# Editing a nanobody against ketohydroxyglutarate aldolase

The target, ketohydroxyglutarate aldolase: MSGAEVHVYVITISTQHPLEPVVSELQSRGLQVKQVLAALGQVIGEGSEDVAEKLRGISAVESVDAQQQYRALDDDA

The starting nanobody, numbered sequentially rather than by an antibody scheme: DVQLVESGGGLVQPGGSLRLSCAASGFTSNNYALGWFRQAPGKEREFIGAILLSMGIIFYAVSVKGRFTISRDNSKNTLYLQMNSLRPEDTAVYYCAAIKVGDGGSFVKEIYWGQGTLVTVSS

Backbone model:
Amino acid sequence: MSGAEVHVYVITISTQHPLEPVVSELQSRGLQVKQVLAALGQVIGEGSEDVAEKLRGISAVESVDAQQQYRALDDDA
Amino acid sequence: DVQLVESGGGLVQPGGSLRLSCAASGFTSNNYALGWFRQAPGKEREFIGAILLSMGIIFYAVSVKGRFTISRDNSKNTLYLQMNSLRPEDTAVYYCAAIKVGDGGSFVKEIYWGQGTLVTVSS
Repeated sequence: MSGAEVHVYVITISTQHPLEPVVSELQSRGLQVKQVLAALGQVIGEGSEDVAEKLRGISAVESVDAQQQYRALDDDA
Repeated sequence: DVQLVESGGGLVQPGGSLRLSCAASGFTSNNYALGWFRQAPGKEREFIGAILLSMGIIFYAVSVKGRFTISRDNSKNTLYLQMNSLRPEDTAVYYCAAIKVGDGGSFVKEIYWGQGTLVTVSS
């Protein structure tokens, strides 16, 4: 399993903010954006714990949740 | 075209369990998440959780964490929702959804919906 020095986060964006500028802000703060679920206001990205803490300070960000990935997923782990 | 067919809804007692299935057909790719929503009578549709197909990441709405589990059978293109410790407020029509995913330069807001399956939690 690679990526030991970074973690995967799901970032929930307030529906009261335009998503595109917020995603740009996340990137500028050091988040490596992997996927965007625009219909849900959810951003999946990679970064250090220090990056994640900086993201929590952004007013448009409702939450930053670290993910525990399931390896070799076929069913619920 | 993406087609989603839910099954497994029914009547269940409070505290009980129920497993919903969603048969996904058509194109399933790196560009979609598969997930579950629900809509109770007179309420707005509520996101439950989803699996990102490309990364295998599963995430849930805060309202259902710890009680609901999403899983997927890759060989059958079937998405599951295991619901435990059911409460009367879980009564709703449950929808399977295919949610279009972007990559940071694409902000597509497309969702494809199934027809829904009714879950009733009642004594």

All structures and binding outcomes here are computed predictions, not measurements.

## Round 1: F107R

Phe107, in the binder's CDR3 loop, rests against the target's Leu19, Glu20, Val23 and Val36. What happens when arginine replaces it?

Computed binding goes down sharply, and the starting design remains the incumbent, the best so far. The binder shifts, and Arg107 only grazes target Ala38. A charged side chain probably suits this mostly nonpolar patch poorly.

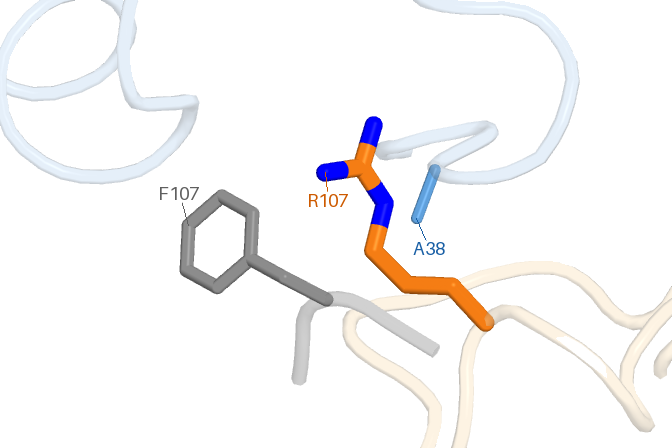
F107R near target Ala38, with the old binder laid onto the new pose (old side chain gray, new one orange, target residues blue). Throughout, dashed lines are the polar contacts of just the one model drawn; the text counts only contacts that most of the models share.

## Round 2: F107Y and K109L

Binder Phe107 covers that same patch, while Lys109 in CDR3 lies against the target's helical Ala38 and Ala39. How do tyrosine and leucine compare?

The pair is predicted to be strongly deleterious. Both new residues keep the old partners, so contacts do not explain the loss. Burying a hydroxyl or removing a charge could be costly, but neither edit is isolated.

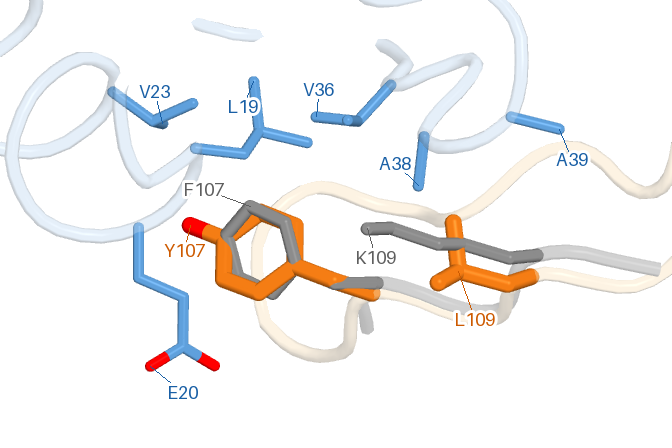
F107Y and K109L with target Leu19, Glu20, Val23, Val36, Ala38 and Ala39.

## Round 3: K100Y and D103G

In CDR3, Lys100 brushes target Val36 and Leu37, and Asp103 brushes target Lys34 and Val36. What do tyrosine and glycine do in their places?

Computed binding goes down. Neither new residue holds a steady contact. Binder Gly102 loses its backbone hydrogen bond to target Val36, while binder Val101 gains one to target Gln35, suggesting an unfavorable rearrangement of the loop.

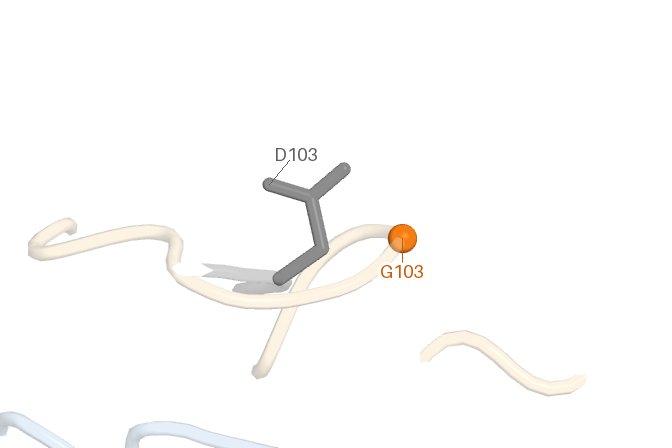
D103G, with the old binder laid onto the new pose.

## Round 4: I99F

Ile99 in CDR3 touches target Leu40. How does an aromatic ring fare here?

The edit is predicted to be deleterious, although Phe99 reaches target Ala39 as well as Leu40. The ring may fit the space less comfortably than branched isoleucine.

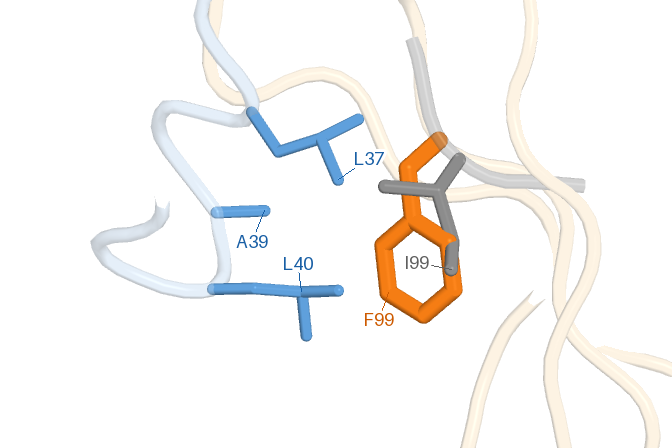
I99F with target Leu37, Ala39 and Leu40.

## Round 5: K109D

Binder Lys109 lies along target Ala38 and Ala39. What follows from a shorter side chain of opposite charge?

Computed binding drops. Asp109 keeps only Ala39, and binder Met55 leaves target Ile44. New hydrogen bonds, from binder Asp103 to target Gln35 and between the backbones of binder Gly104 and target Lys34, do not compensate. Lysine's length, charge or both may matter.

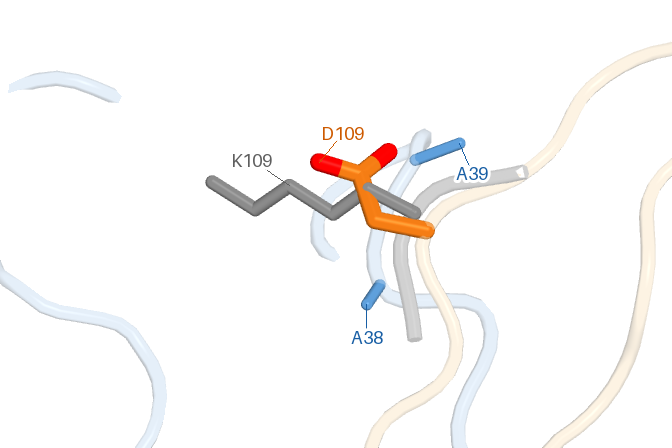
K109D beside target Ala38 and Ala39.

## Round 6: L52S

Leu52, in the binder's CDR2, leans on the target's strand residues Gln35 and Ile44. What does a small, polar serine change?

Computed binding goes up, and L52S joins the incumbent. Ser52 hydrogen-bonds to Gln35, while binder Ile57 now meets Ile44. The likely benefit is a polar partner for the glutamine, with the isoleucine still covered.

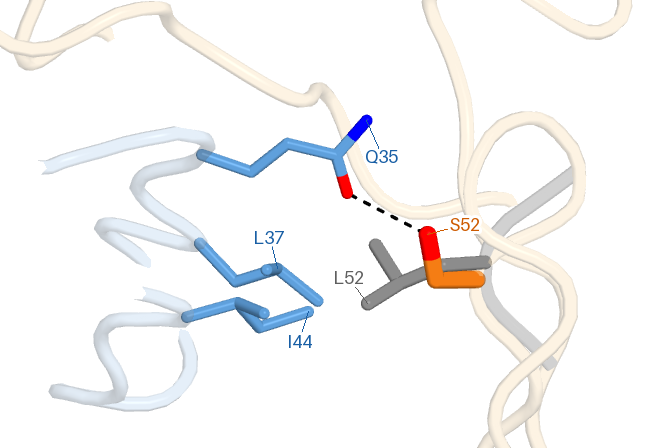
L52S with target Gln35, Leu37 and Ile44.

## Round 7: K100S

Binder Lys100 now skims target Val36, Leu37 and Ala38. Does shortening it to serine matter?

The edit is predicted to be neutral and is not kept. Ser100 still skims Val36 and Leu37, so the lysine side chain seems to contribute little.

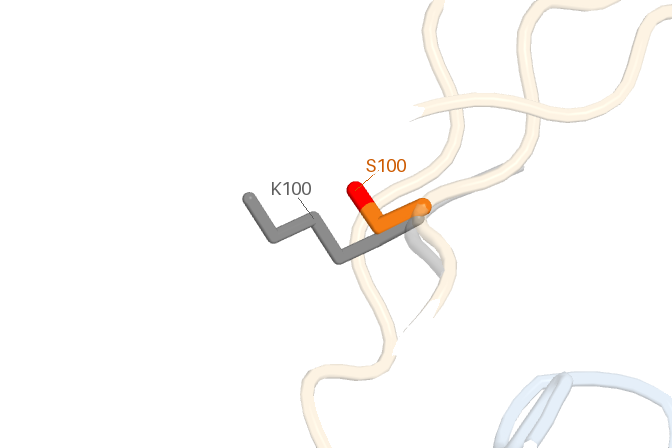
K100S in close-up.

## Round 8: S106G

Ser106 in CDR3 has only a glancing contact with target Val36. What if glycine takes its place?

Computed binding falls. The glancing contact persists, but binder Ile57 loses target Ile44 and binder Lys109 loses target Ala39. Glycine's flexibility may unsettle the loop and how the binder sits.

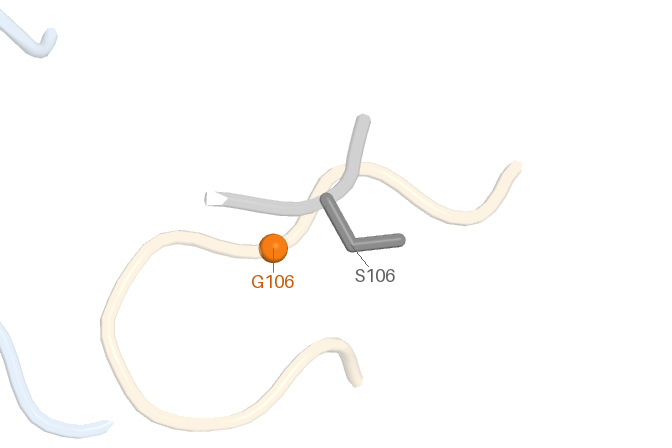
S106G in close-up.

## Round 9: I57V and F59W

In CDR2, Ile57 touches target Ile44 and Tyr70, and Phe59 touches target Val10 and Gln42. What comes of shrinking the first and enlarging the second?

The pair is predicted to be beneficial, and both edits enter the incumbent. Val57 meets target Val8 and Gln67. Trp59 spans target Val10, Leu37 and Ile44 and hydrogen-bonds to Gln42. Its broad ring and NH group plausibly suit this mixed surface, though the credit cannot be divided between the edits.

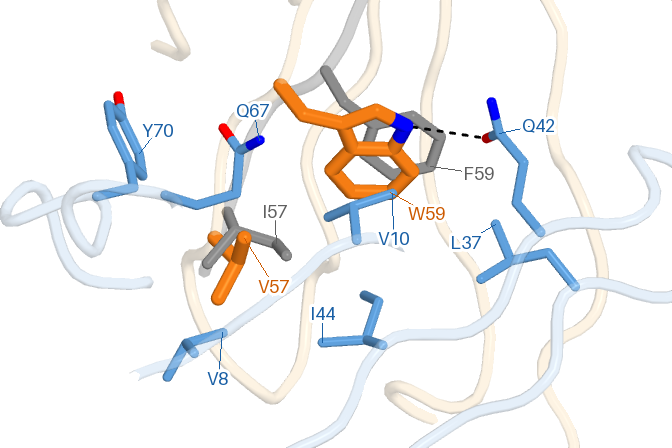
I57V and F59W with target Val8, Val10, Leu37, Gln42, Ile44, Gln67 and Tyr70.

## Round 10: S52N and G102Y

Binder Ser52 hydrogen-bonds to target Gln35, and binder Gly102 pairs backbone to backbone with target Val36. How do asparagine and tyrosine fare?

Computed binding goes down steeply. Both hydrogen bonds survive and Asn52 adds contact with target Ile44, so the contacts offer no explanation. Extra bulk at either position could introduce strain.

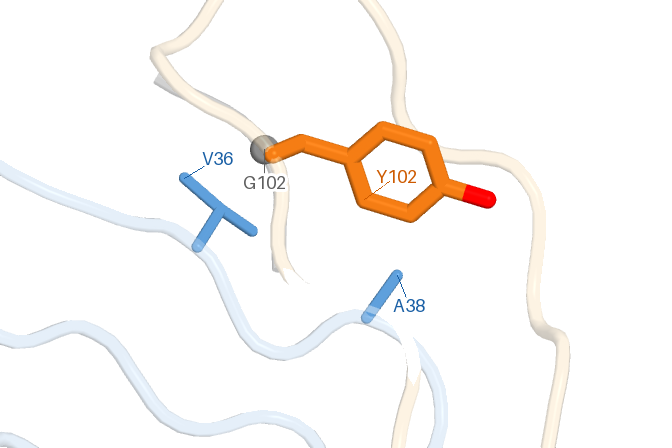
G102Y with target Val36 and Ala38.

## Round 11: V108A

Val108 in CDR3 just reaches target Ala38. What does trimming it to alanine do?

Computed binding holds steady, and the incumbent stays. Ala108 lightly brushes target Ala38 and Ala39, consistent with a peripheral position.

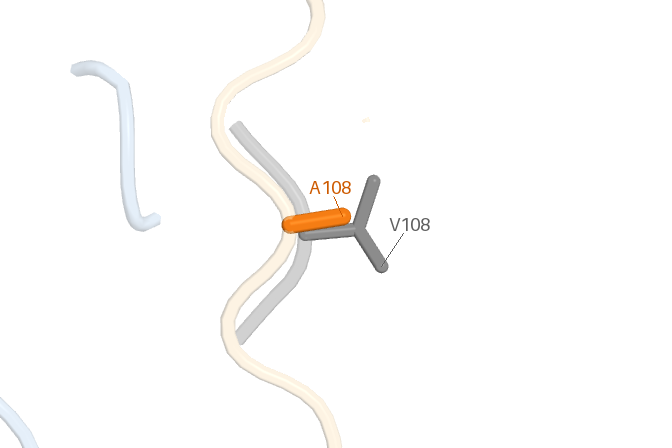
V108A in close-up.

## Round 12: G102Q

Binder Gly102 holds target Val36 through its backbone. What happens when it becomes glutamine?

The edit is predicted to be neutral and is left behind. The backbone bond remains, and binder Phe107 adds a backbone hydrogen bond to target Glu20. Position 102 apparently does not require glycine, although tyrosine might still be unsuitable.

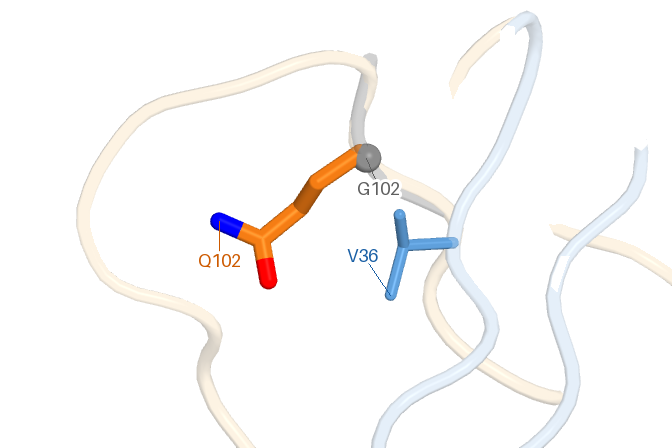
G102Q beside target Val36.

## Round 13: S52Y and I111L

Binder Ser52 bonds to target Gln35, and Ile111 in CDR3 touches target Ala39. What is the effect of tyrosine and leucine?

Together they are predicted to be strongly deleterious. Tyr52 lies against target Gln35 and Ile44 without the hydrogen bond, while Leu111 keeps Ala39. The lost bond is a plausible cause, but I111L may contribute.

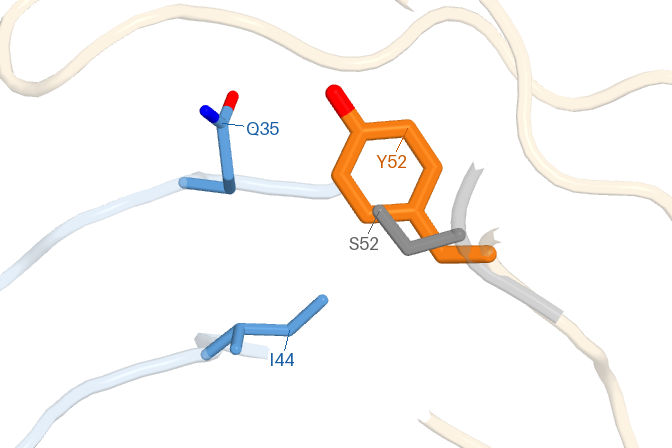
S52Y with target Gln35 and Ile44.

## Round 14: S52L

Binder Ser52 partners target Gln35. How does the original leucine compare, now that binder positions 57 and 59 have changed?

Computed binding goes down. Leu52 touches target Gln35 and Ile44 but makes no hydrogen bond, and Gln35 also loses its bond to binder Ser54 and its contact with binder Met55. Serine's small size probably lets these neighbors gather around the glutamine.

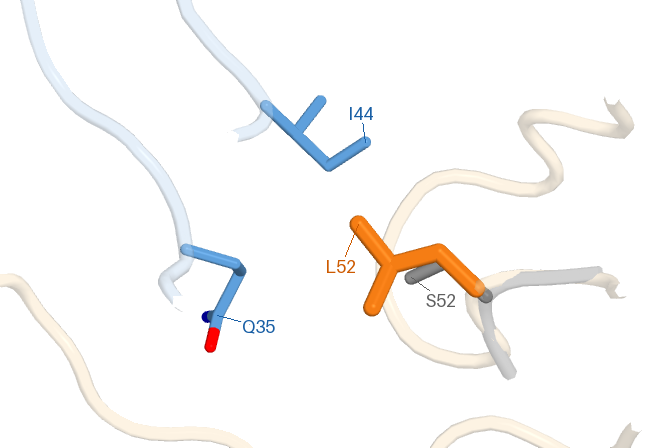
S52L with target Gln35 and Ile44.

## Round 15: M55Y and G104M

Met55 in CDR2 contacts target Lys34, Gln35 and Ile44, while Gly104 in CDR3 grazes target Val33 and Val36. What do larger side chains bring?

Computed binding is essentially unchanged, and neither edit is kept. Tyr55 meets target Val8, Lys34, Ile44 and Glu46, hydrogen-bonding to the last. Met104 reaches target Val23, Gln27 and Val33. Why the added contacts yield no gain is unclear, though the edits could offset each other.

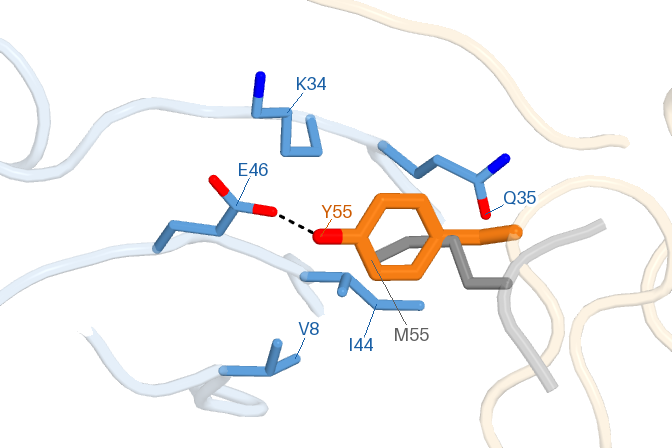
M55Y with target Val8, Lys34, Gln35, Ile44 and Glu46.

## Round 16: M55L

Binder Met55 stretches across target Lys34, Gln35 and Ile44. Does a branched leucine make a difference?

The swap is predicted to be neutral, so methionine stays. Leu55 retains Gln35 and Ile44, suggesting that the Lys34 contact is dispensable.

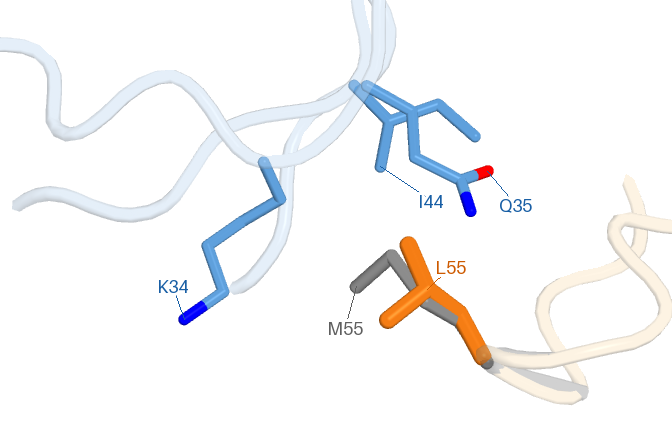
M55L with target Lys34, Gln35 and Ile44.

## Round 17: S52L and K109E

Binder Ser52 bonds to target Gln35, and binder Lys109 rests on target Ala38 and Ala39. What if leucine and glutamate arrive together?

Computed binding falls a long way. Leu52 touches target Gln35 and Ile44 without the bond, Glu109 keeps only Ala38, and binder Met55 trades Gln35 for target Val8. S52L alone costs less, so the negative charge probably adds to the loss, in line with K109D.

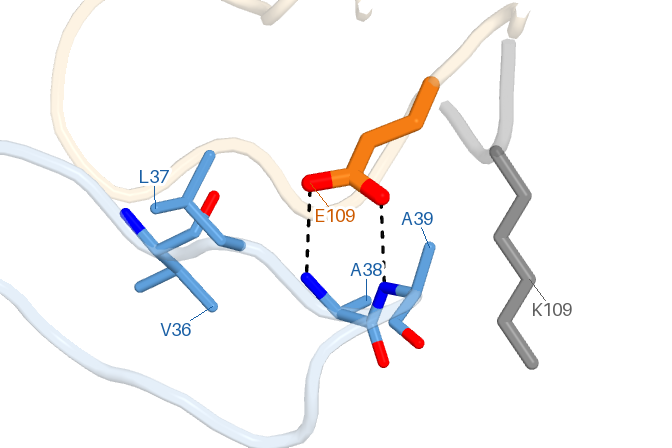
K109E with target Val36, Leu37, Ala38 and Ala39, the old binder laid onto the new pose.

## Round 18: F107K

Binder Phe107 sits among target Leu19, Glu20, Val23 and Val36. How does lysine fare there?

It is predicted to be deleterious. Lys107 makes only faint contact with Glu20, and any charge attraction seems too little to replace the ring's nonpolar contacts.

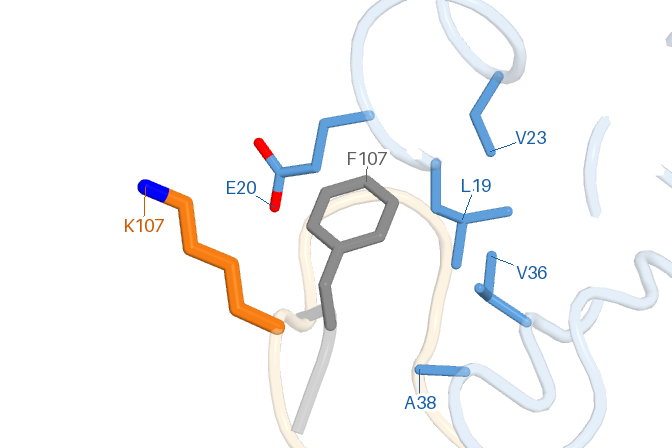
F107K with target Leu19, Glu20, Val23, Val36 and Ala38.

## The design with L52S, I57V and F59W

The best design overall carries these three CDR2 edits: DVQLVESGGGLVQPGGSLRLSCAASGFTSNNYALGWFRQAPGKEREFIGAISLSMGVIWYAVSVKGRFTISRDNSKNTLYLQMNSLRPEDTAVYYCAAIKVGDGGSFVKEIYWGQGTLVTVSS

Its computed binding is far above that of the starting design, and its interface is predicted with moderate confidence.

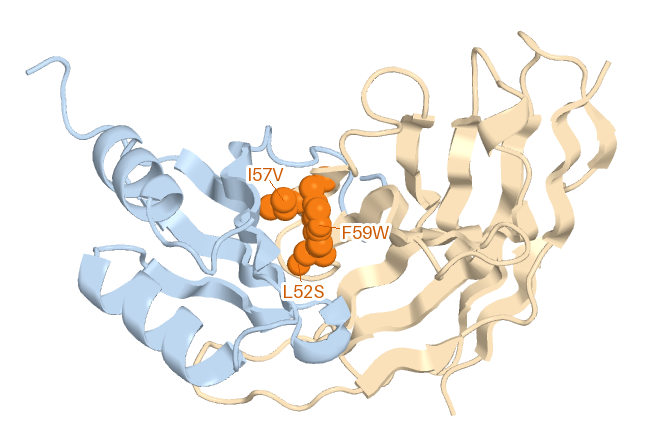
The whole final complex, with the target pale blue, the binder pale orange and the side chains changed by L52S, I57V and F59W as orange spheres.

## What this target wants from a binder

On the target's strands, the predictions favor a small hydrogen-bonding serine at binder position 52, joining binder Ser54 at target Gln35. They also favor binder Val57 and Trp59 as a pair, covering nonpolar strand residues and bonding to target Gln42.

In CDR3, they favor Phe107 against target Leu19, Val23 and Val36, Lys109 along target Ala38 and Ala39, and Ile99 at target Leu40. The binder's framework residues Phe37 and Phe47, never edited, also meet Leu40. The backbone at binder position 102 pairs with target Val36, whether the residue is glycine or glutamine. Binder positions 55, 100 and 108 tolerate some change without predicted gain.

The predictions argue against bulky residues at binder position 52, positive charge at 107, negative charge at 109, phenylalanine at 99 and glycine at 106. Added contacts alone do not reliably raise computed binding.